# Designing an antibody against an archaeal YjbQ family protein

The target is a YjbQ family protein from Archaea, possibly a single domain of it: MVEKISFRTSREVEIIDITGKVADIVKRSGVGSGIALVFTKHTTTAVIINENEPGLLGDLEELLSRLVPRGAGYRHDRIDDNAHSHLRGILLGPSVAVPVEEGRLLLGTWQRILFVELDGPRNREVYVKVCRC

The starting antibody Fv, numbered sequentially along each chain, is: VH: EVQLQESGPSLVKPSQTLSLTCSVTGDSLSRGWSSWIRKFPGNKLEYMGYITDDGVLVYHPSLKSRISITRDTSKNQYYLQLNSVTTEDTATYYCARRRLEYWGQGTSVTVSS VL: DIVLTQSPATLSVTPGDSVSLSCRASQSIIFDLHWYQQKSHESPRLLIKYAQFSESGIPSRFSGSGSGTDFTLSINSVETEDFGMYFCQQSRENPKTFGGGTKLEIK

A model of the two together, with the target as the first chain:
Amino acid sequence: MVEKISFRTSREVEIIDITGKVADIVKRSGVGSGIALVFTKHTTTAVIINENEPGLLGDLEELLSRLVPRGAGYRHDRIDDNAHSHLRGILLGPSVAVPVEEGRLLLGTWQRILFVELDGPRNREVYVKVCRC
Amino acid sequence: EVQLQESGPSLVKPSQTLSLTCSVTGDSLSRGWSSWIRKFPGNKLEYMGYITDDGVLVYHPSLKSRISITRDTSKNQYYLQLNSVTTEDTATYYCARRRLEYWGQGTSVTVSS
Amino acid sequence: DIVLTQSPATLSVTPGDSVSLSCRASQSIIFDLHWYQQKSHESPRLLIKYAQFSESGIPSRFSGSGSGTDFTLSINSVETEDFGMYFCQQSRENPKTFGGGTKLEIK
Repeated sequence: MVEKISFRTSREVEIIDITGKVADIVKRSGVGSGIALVFTKHTTTAVIINENEPGLLGDLEELLSRLVPRGAGYRHDRIDDNAHSHLRGILLGPSVAVPVEEGRLLLGTWQRILFVELDGPRNREVYVKVCRC
Repeated sequence: EVQLQESGPSLVKPSQTLSLTCSVTGDSLSRGWSSWIRKFPGNKLEYMGYITDDGVLVYHPSLKSRISITRDTSKNQYYLQLNSVTTEDTATYYCARRRLEYWGQGTSVTVSS
Repeated sequence: DIVLTQSPATLSVTPGDSVSLSCRASQSIIFDLHWYQQKSHESPRLLIKYAQFSESGIPSRFSGSGSGTDFTLSINSVETEDFGMYFCQQSRENPKTFGGGTKLEIK
């Protein structure tokens, strides 16, 4: 069974800690040992695991702006206006997989599951699948 | 070619609702943002708000209690409603598309008794 | 709200001069700064997006630079059609905001 997390983003680039919502899904699944896959179907978003520290997240936004600047004459922008968002999403990736042990996400002390909006504000959905294995 | 045209009244009485329409040709409202901007006497520009292609609304906080932006994608039109207007709402109103690459000609609205 | 302060308020020049217009943000907006031109009785026209990238069809004499809080629009060899108002606008945070403008006028 695939569970869905729905929310609305409020900024053009926005990083949202979804760890708690994913953890609730794992708890409800009844899976003691397995894998939780967290996946976005939106091509202008990403899912990552790192520290939820405001300075670091600000550094990430600045890094993306330097590496993949908006408006840099991308060919995709001939039909859209968001090539930078797609490219940033490709660099960051659409999913993470986290081991589940003793019914809990096996995350390090500083690890959070972060949803990255790259083309907001938008209505967004993230999918979570918990498999027993 | 993308073209935008504002339409609506040029004179509105205080306490009434200002309603404007932006008609869009050459571009579909199913992609990109649809925005309203106004320019006050004295050349001050205010970004009133926008609606995204998937329907998310963002309003200027000072207008949030009385502004509404809506659209009709089948007519390729989007709309501004501003309730309870005062003389301080006298301005030239622009519609603009995408990330403000495309602007209408603007429509002058005076609020007076 | 992010306040954008443009200076000078008025810039009087002779055609052929090169000029720089300043826009300063009250907090970092990284590169999310855009420049518009508005001539009398016309709508604003996007010139420069994201601090440095020219919109399609904009003459090469217009260029933008800066990041963080300090941004510059440069016009190399001003032409008679360039006189009018220039506004900066930030898109980093809501509400999106405009600067107060710089009037470029003939000396």

Every structure and every effect on binding described here is a computational prediction, not a measurement.

1. We begin with light-chain Phe31 to Ile, and predicted affinity decreases. The phenyl ring rests against target Ser65 and Arg66, whereas isoleucine only grazes target Ser65 and Pro69. Heavy-chain Thr52 also loses contact with target Pro121. In this setting, the smaller side chain probably covers the target helix less well. We keep the starting design.

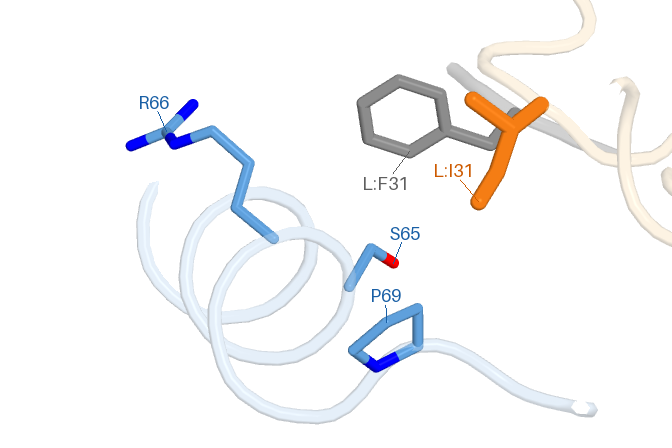
Light-chain Phe31 to Ile, with the old side chain gray, the new one orange, and target Ser65, Arg66 and Pro69 blue. The close-ups each come from a single predicted structure, whose polar contacts are dashed; the text follows the consensus of the predictions, so the two can differ.

2. Heavy-chain Tyr50 to Trp with light-chain Tyr50 to Lys gives a much poorer predicted binder. Originally, the heavy-chain tyrosine lies against target Pro121, and the light-chain tyrosine touches and hydrogen-bonds to target Arg70. The variant cannot be placed reliably on the target, so we have no new contacts to interpret, and we discard it.

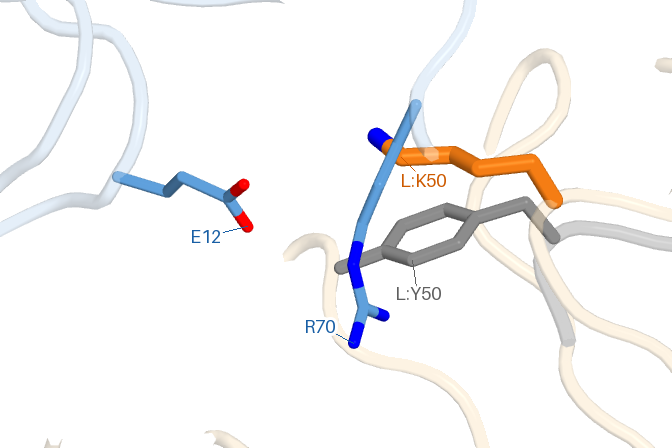
Light-chain Tyr50 to Lys, with target Glu12 and Arg70.

3. Next come heavy-chain Asp54 to Ser and Val58 to Leu, a pair predicted to be damaging. The aspartate contacts target Arg122 and hydrogen-bonds to target Asn123, while the valine just brushes target Pro121. The new binding geometry is uncertain, so neither substitution can be singled out. Both are dropped.

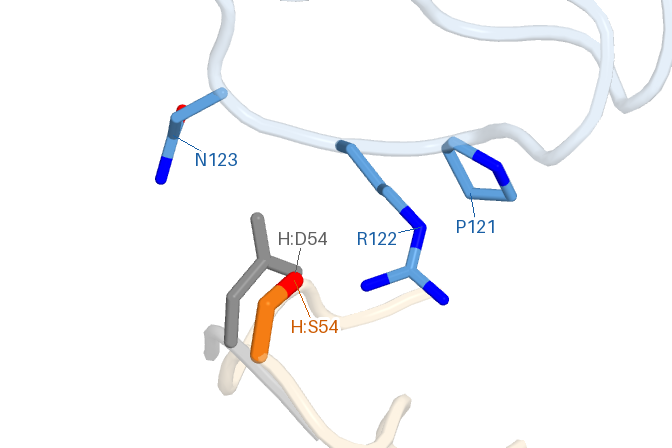
Heavy-chain Asp54 to Ser, with target Pro121, Arg122 and Asn123.

4. With light-chain Phe53 to Lys and Lys96 to Tyr, predicted affinity decreases. The phenylalanine covers the target stretch from Pro69 to Ala72, and the original lysine forms a salt bridge with target Glu12. Neither replacement holds a consistent contact. These losses seem to outweigh a new salt bridge between light-chain Asp32 and target Arg70, and the starting design stays.

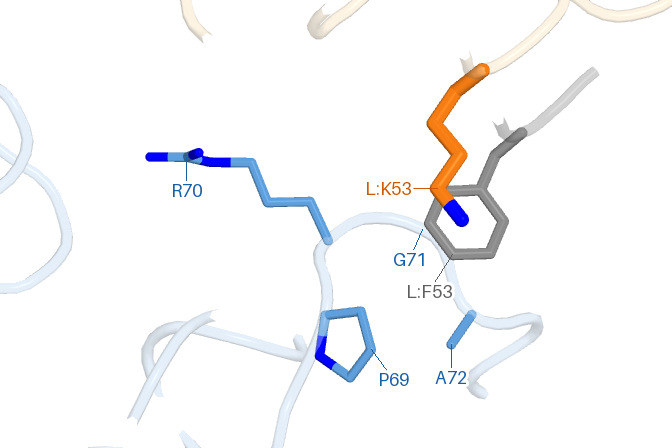
Light-chain Phe53 to Lys, with target Pro69 through Ala72.

5. Light-chain Arg92 to Tyr is predicted to be tolerated, with little change either way. Arginine pairs with target Glu61 but also sits near the positive target Arg11; tyrosine hardly reaches either. Losing an attraction and a repulsion together may roughly cancel out. The substitution is not carried forward.

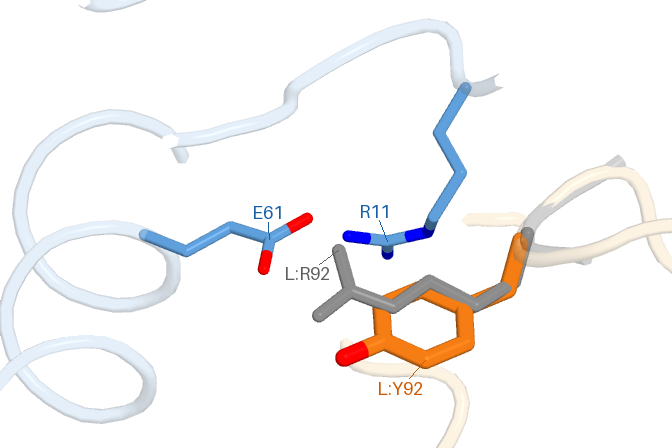
Light-chain Arg92 to Tyr, with target Arg11 and Glu61.

6. Light-chain Ser91 to Leu makes a better predicted binder and becomes the best design so far. Both side chains only skim target Glu12, and leucine also skims target Arg70. That arginine gains a salt bridge with light-chain Asp32 but loses its hydrogen bond to light-chain Tyr50 and its packing with heavy-chain Arg99. The benefit may be indirect, though these mixed changes do not settle its cause.

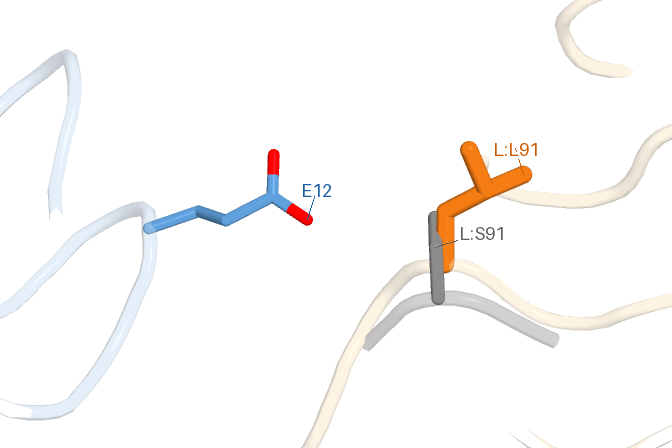
Light-chain Ser91 to Leu, with target Glu12.

7. We now add heavy-chain Trp33 to Tyr and Tyr50 to Phe, and predicted affinity increases. Where tryptophan leans on target Glu12, the new tyrosine hydrogen-bonds to the backbone of target Gly120. Phenylalanine preserves the ring contact with target Pro121, which evidently needs no hydroxyl. The backbone bond is a plausible contributor, but this variant cannot separate the two substitutions. We keep both.

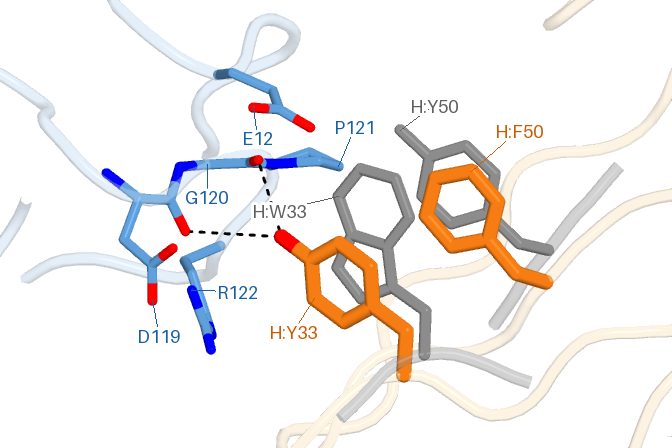
Heavy-chain Trp33 to Tyr and Tyr50 to Phe, with target Glu12 and Asp119 through Arg122.

8. This variant combines heavy-chain Val56 to Leu, heavy-chain Arg99 to Phe and light-chain Tyr50 to Pro, and it is predicted to be severely damaging. Leucine retains valine's partners. Phenylalanine touches target Arg70 and Asp81 but cannot reproduce arginine's salt bridges to target Glu12, Asp81 and Asp119. Proline stays against target Arg70 while losing target Gly71. Removing a positive charge from an acidic patch is a likely cost, although the other substitutions may contribute. None is retained.

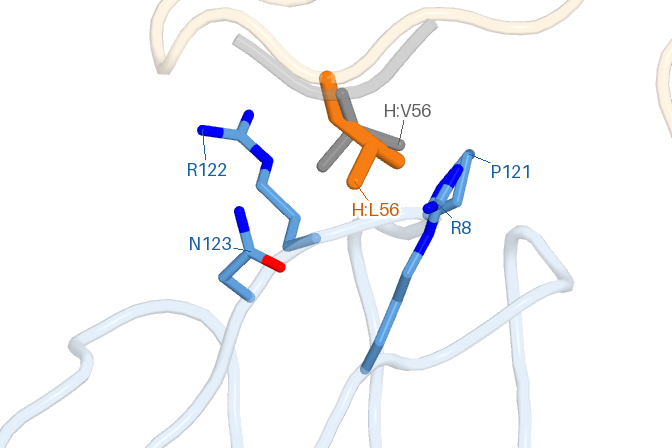
Heavy-chain Val56 to Leu, with target Arg8, Pro121 and Arg122.

9. Heavy-chain Glu101 to Asp, light-chain Phe31 to Ile and light-chain Asp32 to Tyr are together predicted to be advantageous. The new aspartate forms a salt bridge with target Arg70, where glutamate has no stable partner. Tyrosine gives up the light chain's bridge to that arginine, but lies against target Val13 and hydrogen-bonds to target Glu61. Isoleucine meets target Ser65, and unlike in variant 1, the phenylalanine it replaces has no lasting contact to lose. The gain belongs to the group, and all three enter the best design so far.

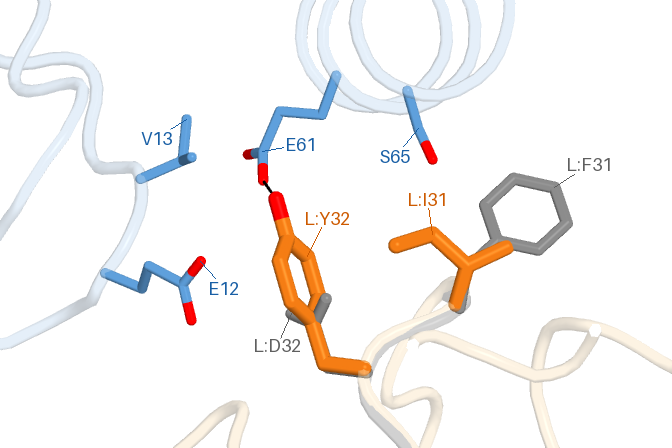
Light-chain Asp32 to Tyr and Phe31 to Ile, with the old binder laid onto the new pose beside target Glu12, Val13, Glu61 and Ser65.

10. Heavy-chain Phe50 to Met, Arg98 to Asn and Arg99 to His yield a poorer predicted binder. Methionine still contacts target Pro121. Asparagine, however, loses the salt bridges to target Asp80 and Asp81, and histidine loses those to target Glu12 and Asp119. The antibody also shifts on the target. Shorter, largely neutral side chains probably serve these carboxylates less well, and we set the variant aside.

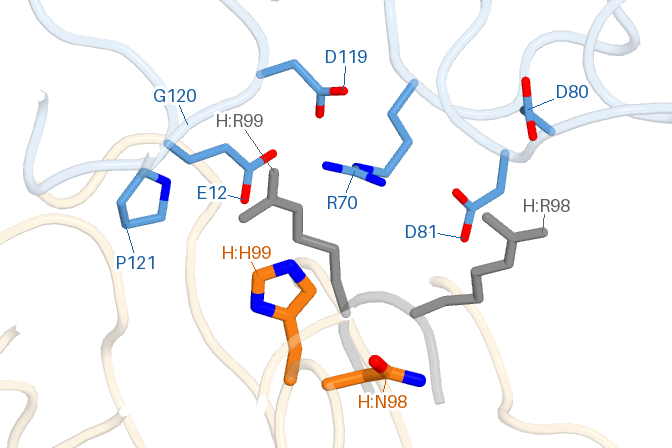
Heavy-chain Arg98 to Asn and Arg99 to His, with target Glu12, Asp80, Asp81 and Asp119.

11. With heavy-chain Arg99 to Tyr alone, predicted affinity decreases sharply. Tyrosine still sits against target Glu12 and Arg70 and even hydrogen-bonds to target Asp119. Gone are the salt bridges and the hydrogen bond to the backbone of target Gly120. Filling the space apparently cannot replace arginine's charged, hydrogen-donating tip, so arginine stays.

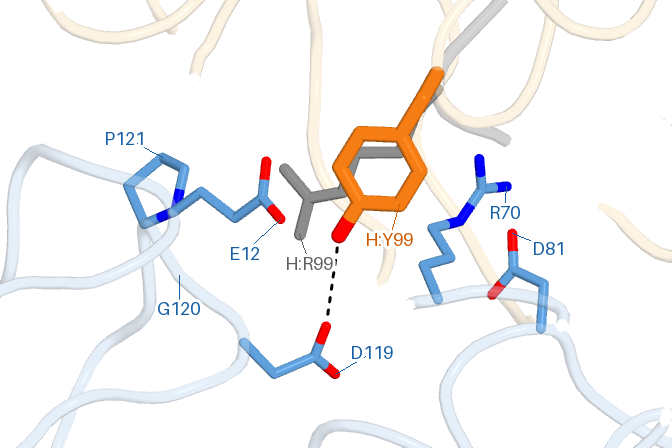
Heavy-chain Arg99 to Tyr, with target Glu12, Arg70, Asp119 and Gly120.

12. Light-chain Leu91 to Ser restores the starting residue, and predicted affinity increases. Either side chain makes only glancing contact with target Glu12. Heavy-chain Arg99 now lies near the like charge of target Arg70, so the contacts do not explain the gain. Taken with variant 6, this suggests that the preference here depends on the surrounding residues. Serine goes forward.

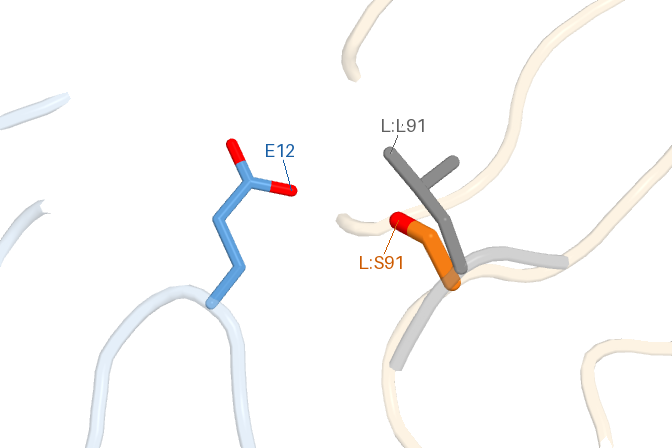
Light-chain Leu91 to Ser, with target Glu12.

13. Heavy-chain Tyr33 to Trp also restores a starting residue, and the result is a far poorer predicted binder. Both rings lie against target Gly120 and Pro121, but only tyrosine hydrogen-bonds to the backbone of target Asp119, Gly120 and Pro121. This isolates one substitution from variant 7 and suggests that its hydroxyl matters greatly in the present design. We retain tyrosine.

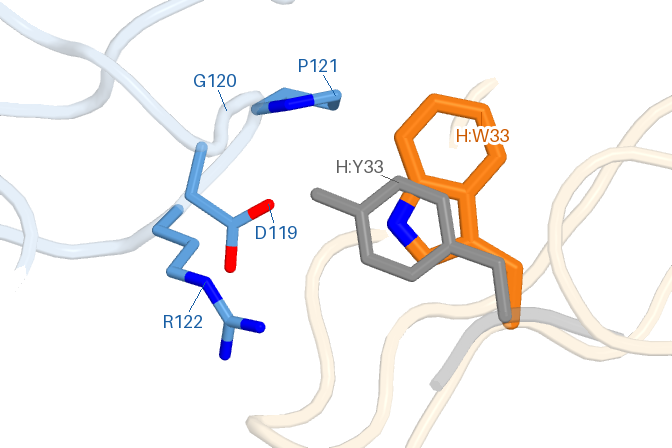
Heavy-chain Tyr33 to Trp, with target Asp119 through Arg122.

14. Light-chain Ile31 to Leu together with Tyr50 to Arg is predicted to be strongly damaging. Isoleucine fits against target Glu62 and Ser65, whereas leucine scarcely reaches the serine. Arginine replaces tyrosine's hydrogen bond to target Glu12 with a salt bridge, but gives up packing against target Glu12 and Arg70 and approaches the positive target Arg88. Looser packing and repulsion may outweigh the new bridge. Neither substitution is kept.

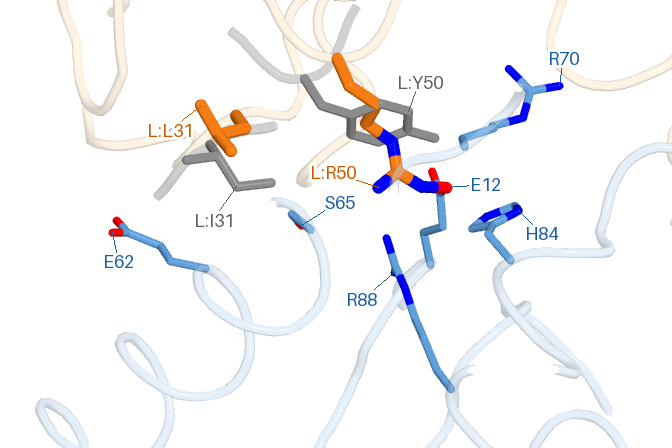
Light-chain Tyr50 to Arg and Ile31 to Leu, with target Glu12, Glu62, Ser65, Arg70 and Arg88.

15. For heavy-chain Arg99 to Lys, predicted affinity decreases. Lysine keeps the positive charge and the packing against target Glu12 and Arg70, yet forms neither the salt bridges nor the bond to the backbone of target Gly120. Charge alone seems insufficient: arginine's longer reach and broad guanidinium group probably let it engage several partners at once. The best design so far stands.

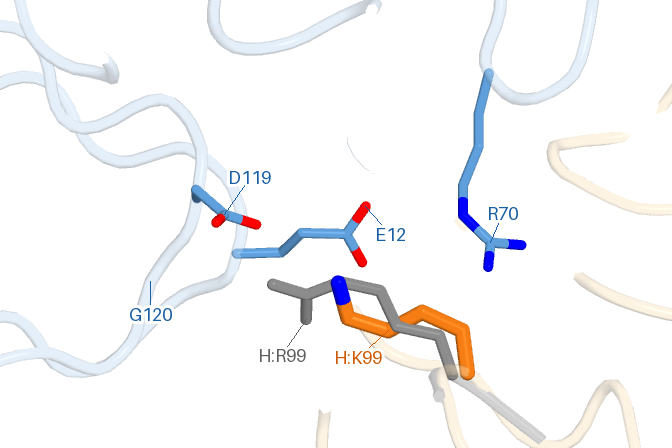
Heavy-chain Arg99 to Lys, with target Glu12, Arg70, Asp119 and Gly120.

16. Light-chain Phe53 to Gln leaves predicted affinity essentially unchanged. A ring contact with target Pro69 gives way to a hydrogen bond with the backbone of target Arg70, apparently an even exchange along this loop. Phenylalanine remains.

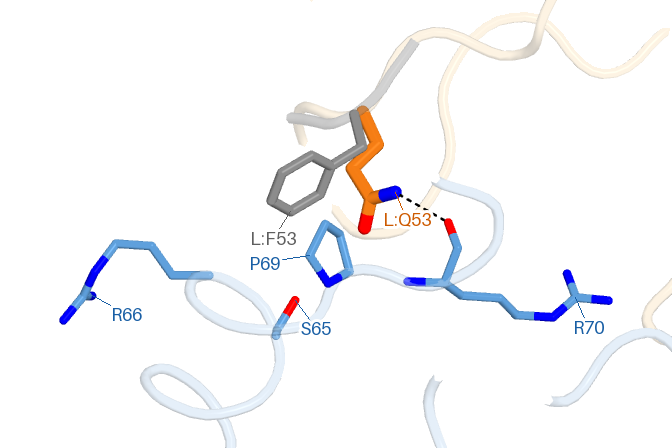
Light-chain Phe53 to Gln, with target Ser65, Arg66, Pro69 and Arg70.

The best design overall is variant 12, a far better predicted binder than the start. It carries heavy-chain Trp33 to Tyr, Tyr50 to Phe and Glu101 to Asp, plus light-chain Phe31 to Ile and Asp32 to Tyr.

Its sequence is: VH: EVQLQESGPSLVKPSQTLSLTCSVTGDSLSRGYSSWIRKFPGNKLEYMGFITDDGVLVYHPSLKSRISITRDTSKNQYYLQLNSVTTEDTATYYCARRRLDYWGQGTSVTVSS VL: DIVLTQSPATLSVTPGDSVSLSCRASQSIIIYLHWYQQKSHESPRLLIKYAQFSESGIPSRFSGSGSGTDFTLSINSVETEDFGMYFCQQSRENPKTFGGGTKLEIK

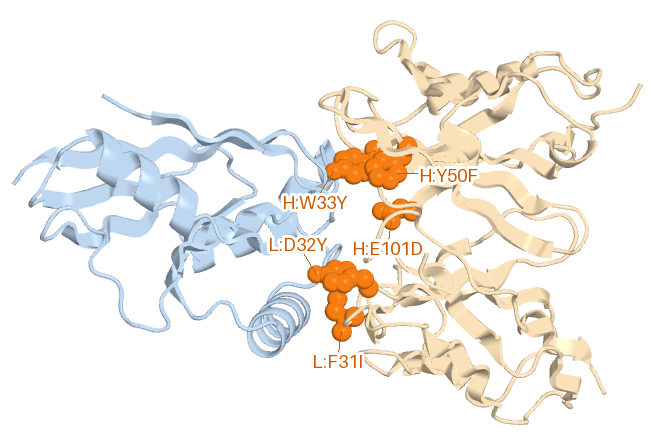
The whole final complex, with the target pale blue, the binder pale orange, and side chains that differ from the start as orange spheres.

So what does this target want? The predictions most clearly favor arginine at heavy-chain position 99, bridging target Glu12 and Asp119, and tyrosine at heavy-chain position 33, bonding to the target backbone from Asp119 to Pro121. Single substitutions support both.

Other preferences rest on grouped substitutions and modelled contacts. On the heavy chain, the predictions favor complementary charges, with Arg31 and Arg98 facing the acidic target loop around Asp80, Asp101 facing target Arg70, and Asp53 facing target Arg122. Heavy-chain Phe50 supplies a nonpolar surface for target Pro121. On the light chain, they favor Ile31 against the target helix, and tyrosines that both pack and hydrogen-bond: Tyr32 at target Glu61 and Tyr50 at target Glu12. Light-chain positions 53 and 92 show some latitude, while the preference at 91 depends on context.

The predictions argue against replacing heavy-chain Arg99, even with lysine, and against tryptophan in place of heavy-chain Tyr33. More tentatively, they disfavor exchanging light-chain Tyr50 for proline or a positively charged side chain.